# Substitutions in a minibinder against ClpS

The target was the ATP-dependent Clp protease adapter protein ClpS from Mesorhizobium. Its site consisted mainly of two helical stretches and an adjoining loop, with nonpolar and charged side chains lying close together.

Target sequence: MPPETVTKPRVKVKPKTERPKLHKVILVNDDFTPREFVVMVLRAEFRLTDDQAYRVMITAHQKGVCVVSVYPKDVAETKATRATDAGKAAGFPLMFTTEPET

Starting binder, a helical design of 93 residues: SNREALRRLKKSILRQIRRLGGKDPKAARLLEELIDELDDADDQERFRKILLKAFKRLRKMKNRKYRERFENIVGQIVLYYAAQAKLEKAAAQ

Predicted complex (target, then binder):
């Protein structure tokens, strides 16, 4: 269960870029998922207000995609996956992707 | 872990429903009915029909702040069952 290590690995000789990288979660537009469902997922998973969720949905419709929010990589990927899976459970093509914020 | 995250989410959902039931027993019963229906949903079509029924009830709610809270709990329920279905599919591989 817990590790039994008594020493830590040695410090590396050269540092690499150590800053946490943030990742965007991106809503991809589709014409089939009902607006009420998109808003519900945006609010429940990403904690957007109704106004924020509506604006994200409209932007995705107009531009093809919209950034929903930004998180550390593993959090962004987990949230995008859960949100996409919510659509899949209902048979909707709802899609959230991630990419580095740079 | 994914299992721990789901257990934590379910406990949070049930706690929110209990708190809502202290103020609005009818809304709490509707959420409990939704959970019972989703427990029995074995395909996407049934899942979708149950959700569309819940949205129909949401559209009838006139108090905006109350509707938003009810909708948020519905969304968490949906996220829970979608994640549970995925875990069950992965375990069957």
């Amino acid at each position: 269960m817990p590790p039994e290590t008594v020493t830590k690995p040695r410090v590396k000789v050269k540092p690499k870029t150590e800053r946490p990288k943030l990742h965007k979660v991106i809503l991809v537009n589709d014409d089939f998922t009902p607006r009420e469902f998109v808003v519900m997922v945006l609010r429940a998973e990403f904690r957007l207000t109704d106004d924020q969720a509506y604006r994200v949905m409209i932007t995705a419709h107009q531009k093809g995609v919209c950034v929903v929010s930004v998180y550390p990589k593993d959090v962004a990927e987990t949230k995008a996956t859960r949100a996409t899976d919510a659509g899949k459970a209902a048979g909707f093509p709802l899609m959230f992707t991630t990419e580095p914020e740079t | 872990s994914n299992r721990e995250a789901l257990r934590r989410l379910k406990k949070s959902i049930l706690r929110q429903i209990r708190r809502l039931g202290g103020k609005d027993p009818k809304a709490a019963r509707l959420l409990e009915e939704l959970i019972d229906e989703l427990d029995d949903a074995d395909d996407q079509e049934r899942f979708r029909k149950i959700l569309l029924k819940a949205f129909k009830r949401l559209r009838k709610m006139k108090n905006r702040k109350y509707r938003e809270r009810f909708e948020n709990i519905v969304g968490q329920i949906v996220l829970y069952y979608a994640a549970q279905a995925k875990l069950e599919k992965a375990a069957a591989q």

Every structure and effect described here was predicted by computation, and none was measured. Each mutant was made from the best design so far, called the baseline, and compared with it.

## Helices 3 and 4 against the target's helices and loop

Due to L79F, the predicted interaction was severely undermined. Leu79, on binder helix 4, had rested against target Ala44 and Glu45. The phenylalanine kept both and also reached target Ala86, while binder Leu51 moved from target Phe37 to Ala90. The ring may have been too bulky for this space, shifting the neighbouring helix.

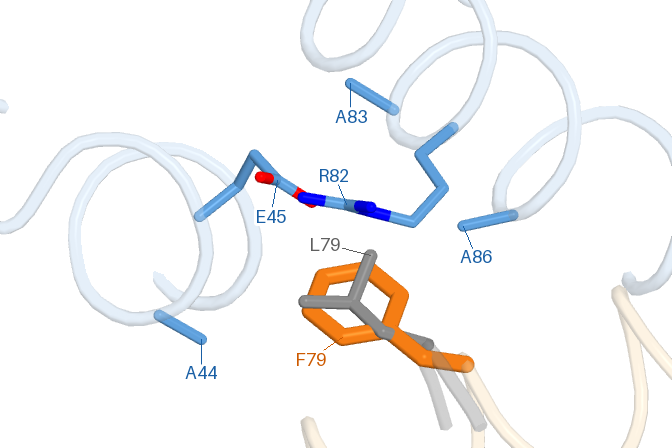
L79F beside target Ala44, Glu45, Arg82, Ala83 and Ala86, with the old side chain gray, the new one orange and target residues blue. Each close-up shows one of several predicted models, with close polar atoms joined by dashes; some don't hold up in repeat predictions, and the text doesn't count them.

Predicted affinity after F55H stood far below that of the baseline. Phe55, on binder helix 3, had covered target Glu36, Phe37 and Met40, but with histidine the binder could not be placed reliably. A smaller, more polar ring was probably a poor match for this largely hydrophobic patch.

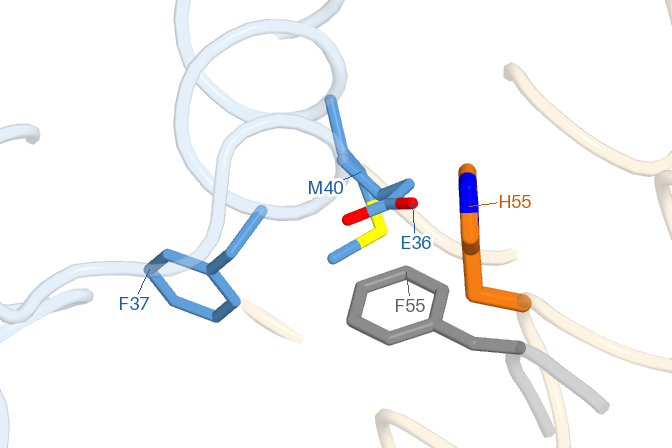
F55H with target Glu36, Phe37 and Met40.

Next came Q44K, which greatly worsened modelled binding. On helix 3, binder Gln44 had hydrogen-bonded to the backbone of target Lys88 and lain against Gly91. Lysine only grazed that stretch, and binder Arg48 lost contact with target Ala90. The neutral amide seemed to fit the end of the target helix in a way the longer, charged side chain could not.

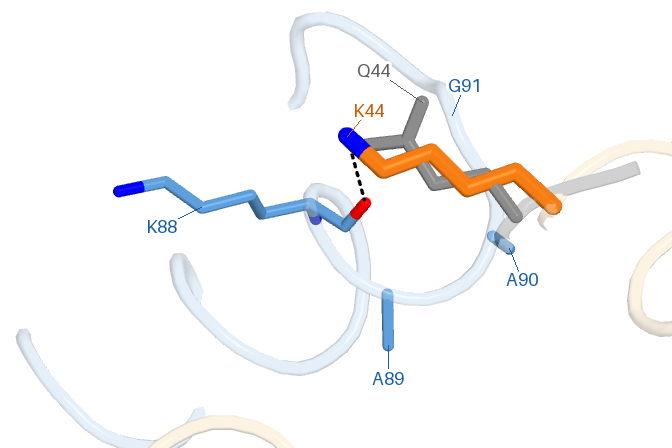
Q44K with target Lys88, Ala89, Ala90 and Gly91.

## Helix 1 and the face of helix 3

Against the target, L9E made for a better predicted binder and became the baseline. Leu9, on binder helix 1, had made no lasting contact, whereas glutamate formed a salt bridge with target Arg82. Binder Lys89 also ceased to sit near the like charge of target Lys88. These electrostatic changes apparently outweighed the loss of packing between binder Glu71 and target Met40, and between binder Val78 and target Phe37.

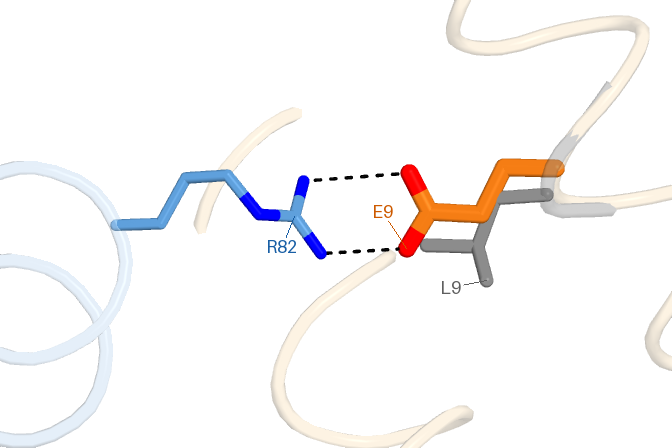
L9E with target Arg82.

With R48N, the computed interaction was weakened. Binder Arg48 had stretched across target Ala90 and Phe92, and asparagine exchanged that packing for a hydrogen bond to the Ala90 backbone. The long arm of arginine was probably worth more as a cover for nonpolar surface than the new polar bond was.

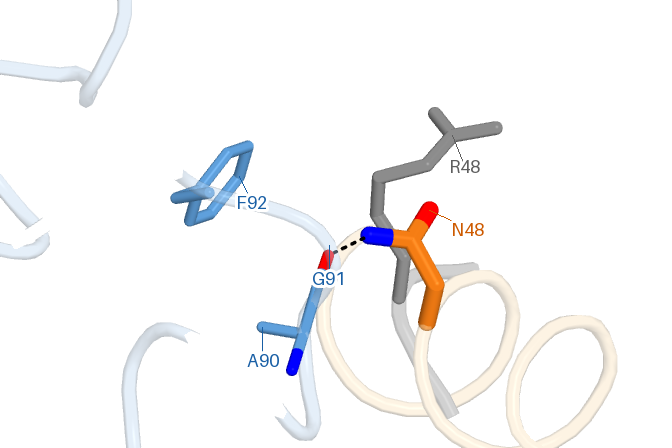
R48N with target Ala90, Gly91 and Phe92.

Expected affinity after L6I/F47I fell below the baseline's. Binder position 6 had no stable target contact with either side chain, and Ile47 met target Ala89 and Ala90 as Phe47 had. Binder Arg48 lost its contact with Ala90, although helix 4 gained packing on target Phe37 and Met40. Either the missing ring or a change within the binder's fold could have been responsible.

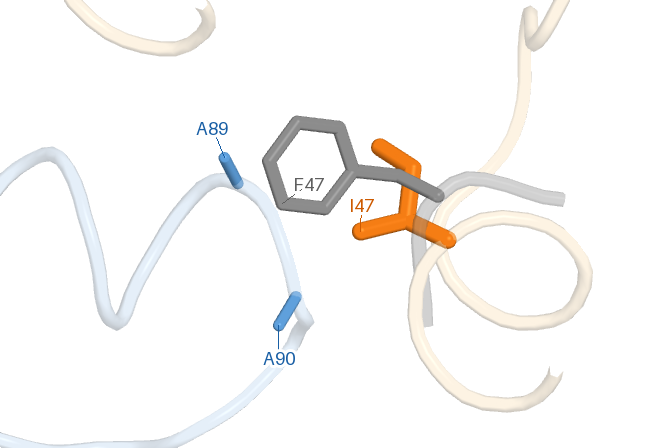
F47I with target Ala89 and Ala90.

Then came F55M, which tended to leave predicted binding alone and was not kept. Methionine held on to target Glu36 and Met40 but not Phe37, which binder Val78 now reached. Set beside the histidine mutant, this suggested that position 55 needed hydrophobic bulk more than an aromatic ring.

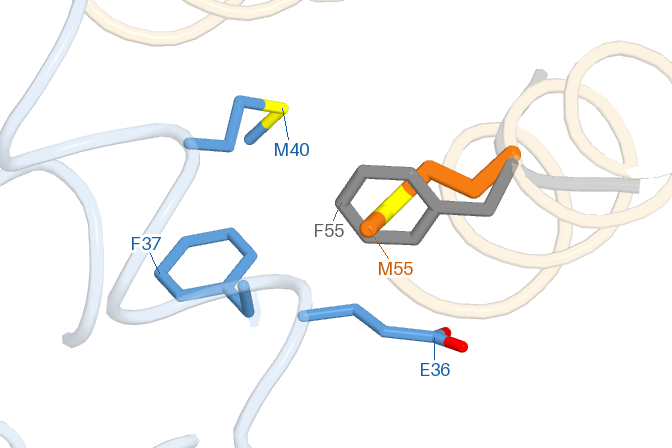
F55M with target Glu36, Phe37 and Met40.

## Along helix 4

N72E made for an essentially unchanged binder in the prediction. Like the asparagine, binder Glu72 only brushed target Arg43 and Ala44, so the added charge found no firm partner. Binder Arg64 gained salt bridges with target Asp50 and Asp51, without evident benefit, and Asn72 stayed.

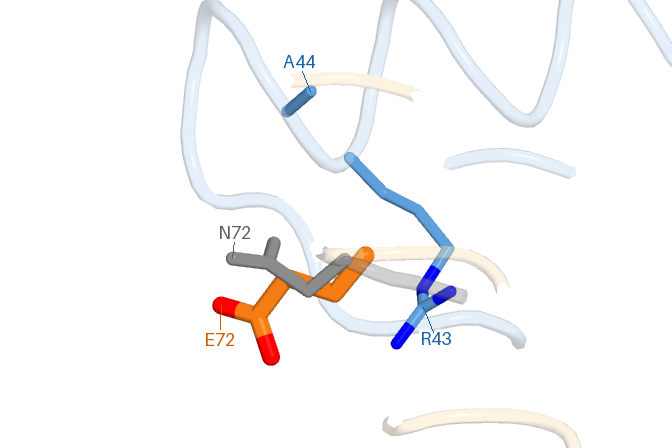
N72E with target Arg43 and Ala44.

Under V78I, the modelled interaction was about as strong as before. The larger side chain added target Phe37 to the existing contact with Met40, and binder Val74 also met Met40, but the bridge from binder Glu9 to target Arg82 disappeared. Gain and loss may have cancelled, and valine was retained.

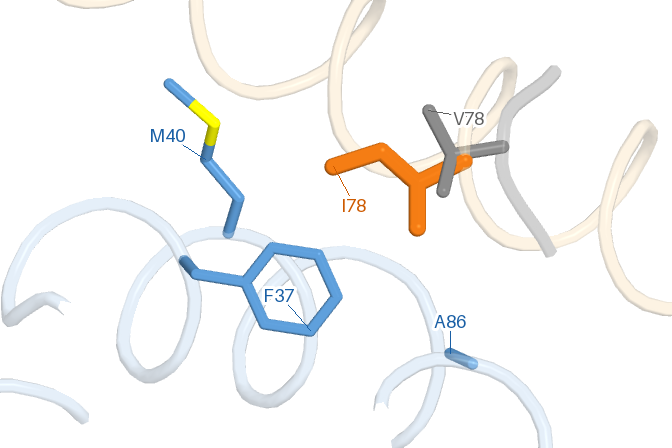
V78I with target Phe37, Met40 and Ala86.

Computed affinity after G75A lay far below that of the baseline. Binder Gly75 had sat just within reach of target Met40 and Ala44, and the new methyl group pressed against Met40. Binder Val74 and Val78 gained contacts, yet Glu9 lost target Arg82. Glycine plausibly allowed the helices to approach so closely that even a methyl group acted as a wedge.

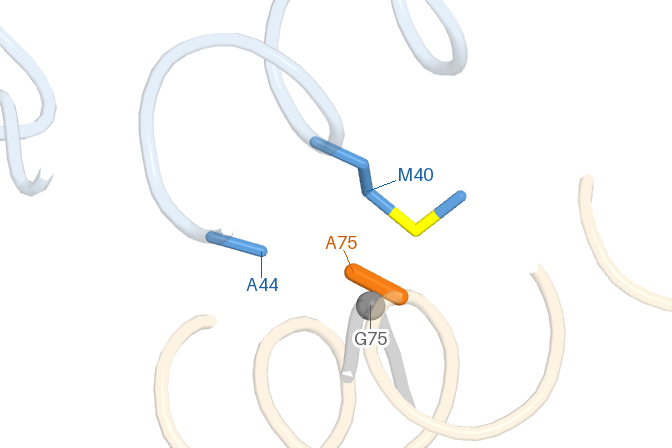
G75A with target Met40 and Ala44.

The next mutant, Q76M, left predicted binding much as it was and was set aside. Either side chain at binder position 76 merely skimmed target Ala44, so the added hydrophobicity probably had nothing to bury against. A new hydrogen bond between binder Asn72 and target Arg43 brought no clear advantage.

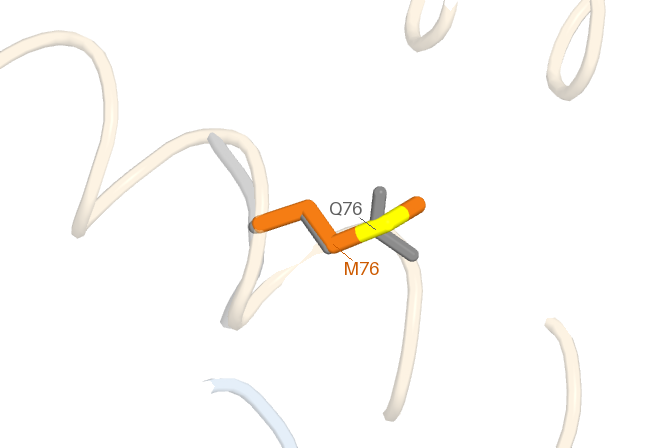
Q76M, with no target residue near enough to be drawn.

Against ClpS, K86R made for a binder of about the same expected strength. Arginine preserved the packing and salt bridge of binder Lys86 with target Asp85 and extended to Thr81. Either positive side chain appeared to serve this acidic partner, and lysine remained.

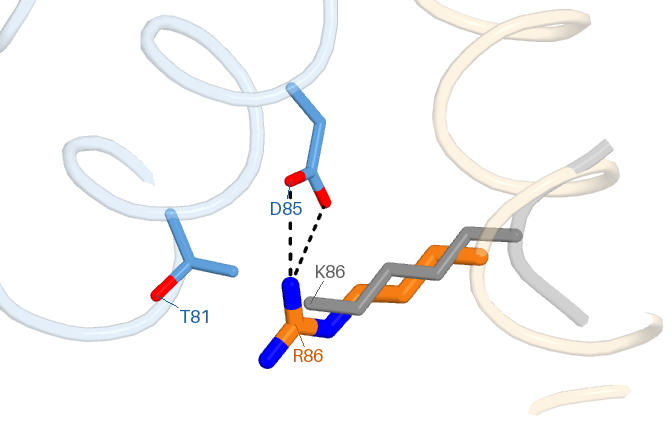
K86R with target Thr81 and Asp85.

## Around target Arg43 and Arg82

Due to E68Y/L79K, the predicted interaction was badly undermined. Binder Glu68 had been in marginal contact with target Arg43, and Leu79 had sat against target Ala44 and Glu45. The mutant gave no dependable bound arrangement. Burying a lysine charge in place of leucine was a plausible cause, but the tyrosine's share could not be separated.

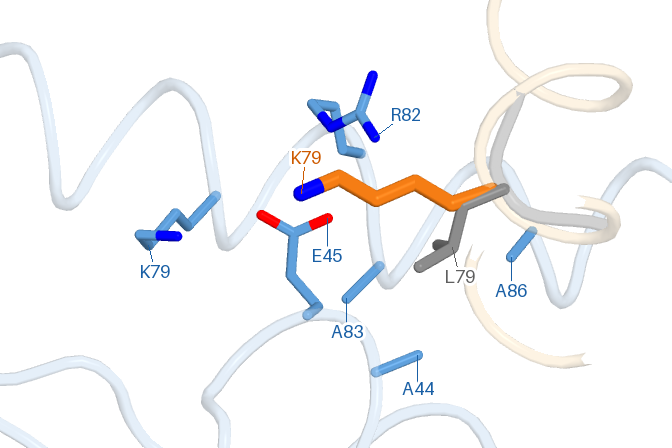
L79K, laid onto the earlier design's pose, with target Ala44, Glu45, Lys79, Arg82, Ala83 and Ala86.

Modelled affinity after E9K stood below that of the baseline. Reversing the charge removed the salt bridge to target Arg82 and left binder Lys9 without a steady partner, while binder Lys89 again approached target Lys88. With both leucine and lysine faring worse than glutamate, the negative charge seemed to be what counted here.

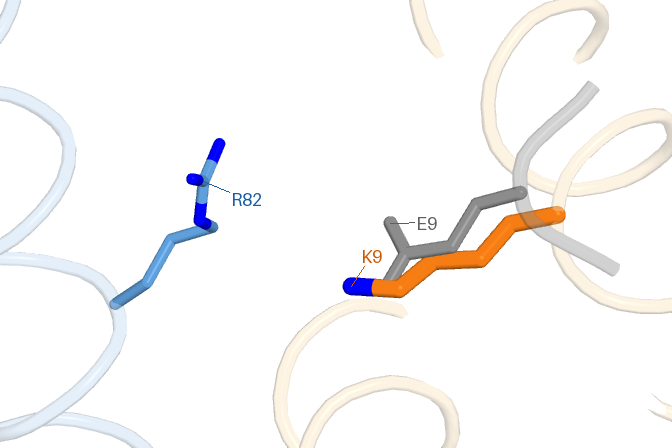
E9K with target Arg82.

There followed L6W/N72A, which worsened computed binding. Neither new side chain engaged the target consistently, so the faint contact of binder position 72 with target Arg43 and Ala44 was gone. Binder Gln44 gained a hold on target Ala89, but Phe47 came away from Ala89 and Ala90, and Glu9 from Arg82. The bulky tryptophan may have disturbed helices 1 and 3, although neither substitution was tested alone.

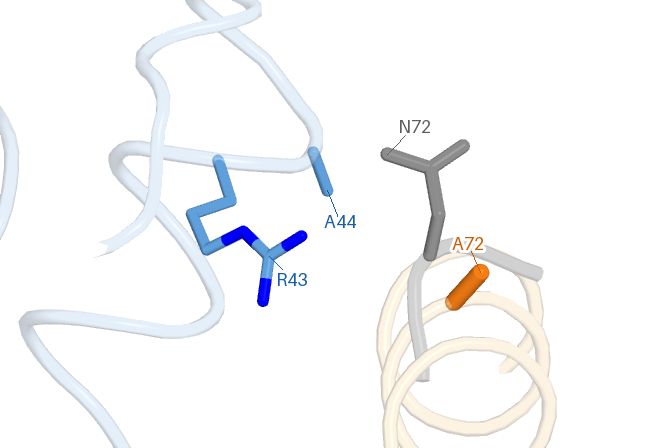
N72A with target Arg43 and Ala44.

E68L/N72V made for a better binder in the prediction, and both substitutions joined Glu9 in the baseline. The old residues had scarcely reached target Arg43. Now binder Leu68 lay against target Arg43 and Asp50, with its backbone hydrogen-bonded to Arg43, and Val72 leaned on the same arginine. Binder Arg64 bridged to Asp50, and Glu71 and Val74 settled against target Met40. Nonpolar side chains probably suited the arginine's hydrocarbon stem, and removing an acid near Asp50 may have helped, but the credit belonged to the pair.

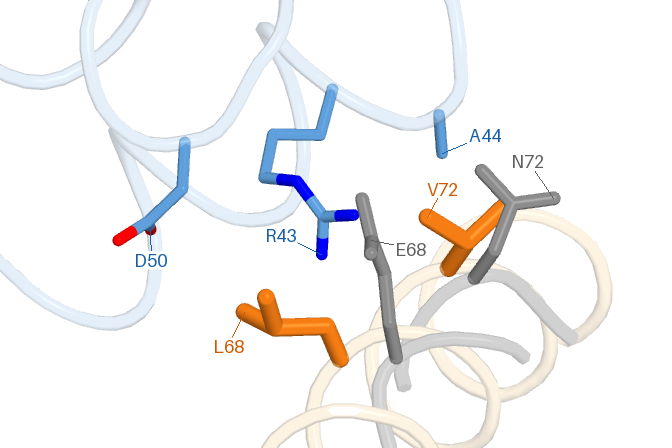
E68L/N72V with target Arg43, Ala44 and Asp50.

## The surface around target Met40, Ala44 and Ala90

With E71Q, the computed interaction was largely undisturbed. Binder Gln71 stayed against target Met40, traded the salt bridge with Arg43 for a hydrogen bond, and no longer placed a negative charge near target Asp50. Binder Ala82 also lost touch with target Ala86. Reduced attraction and reduced repulsion may have balanced, and Glu71 was kept.

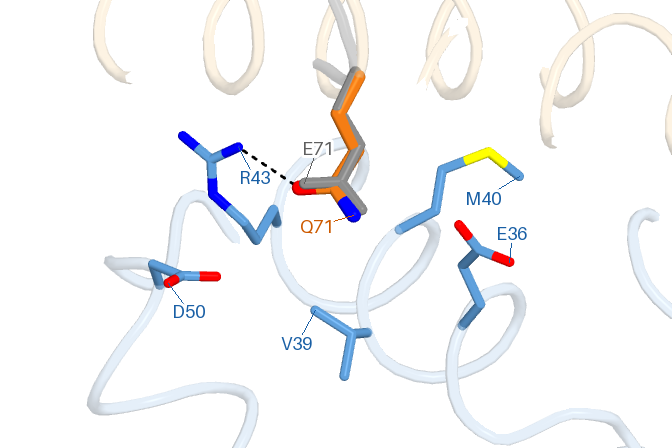
E71Q with target Glu36, Val39, Met40, Arg43 and Asp50.

Predicted affinity after R48G/G75A dropped far below the baseline's. Binder Gly48 gave up the packing on target Ala90 and Phe92, while Ala75 pushed against target Met40 and Ala44. Binder Leu51 lost target Phe37, and both the Arg64 salt bridge and the Leu68 backbone hydrogen bond vanished. The result agreed with the earlier single mutants at these positions, though it did not show how much each contributed.

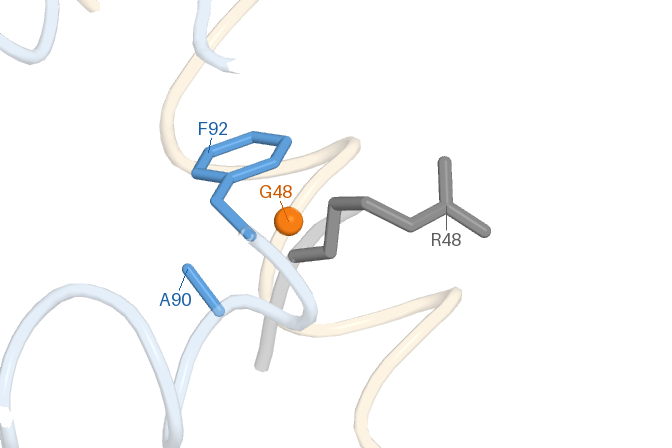
R48G with target Ala90 and Phe92.

Another pair, Q76E/L79I, tended to leave modelled binding alone and was not adopted. Binder Glu76 formed a salt bridge with target Arg47, and Ile79 kept leucine's contacts with target Ala44, Glu45 and Arg82, while binder Val78 lost target Phe37. Isoleucine appeared tolerable, though the new bridge could have masked a cost.

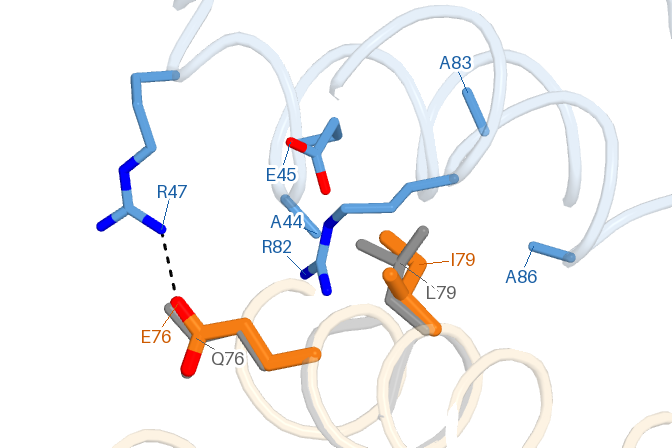
Q76E/L79I with target Ala44, Glu45, Arg47, Arg82, Ala83 and Ala86.

## The interface as a whole

The best design carried L9E/E68L/N72V. It was predicted to bind far better than the starting design, and its interface was modelled with confidence.

Final sequence: SNREALRREKKSILRQIRRLGGKDPKAARLLEELIDELDDADDQERFRKILLKAFKRLRKMKNRKYRLRFEVIVGQIVLYYAAQAKLEKAAAQ

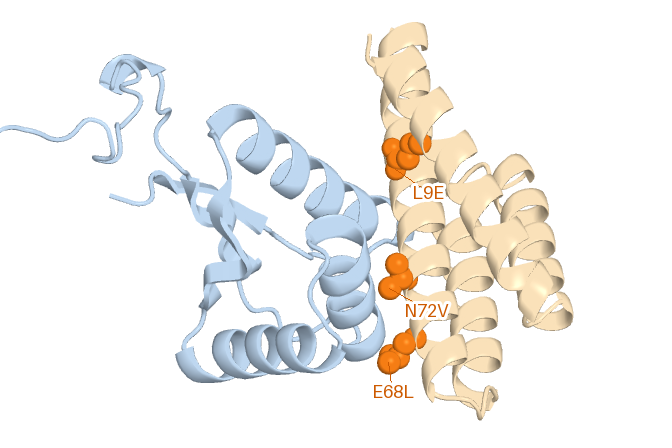
The final complex, with the target pale blue, the binder pale orange and side chains that differ from the start as orange spheres.

The predictions favored a hydrophobic centre, with binder Leu51, Phe55, Val74 and Val78 over the patch formed by target Phe37 and Met40. Methionine also served at position 55, and isoleucine at 78. Beside them, the preference was for glycine at 75 and a branched aliphatic side chain at 79. Toward the target's loop, it was for the hydrogen-bonding amide of binder Gln44 and the large side chains of Phe47 and Arg48.

Around that centre, the predictions favored an acid at binder position 9 facing target Arg82, and the nonpolar pair Leu68 and Val72 against target Arg43. Lysine and arginine did about equally well at position 86, opposite target Asp85. The changes they argued against were histidine at 55, phenylalanine at 79, lysine at 9 or 44, a short side chain at 48, and even a methyl group at 75.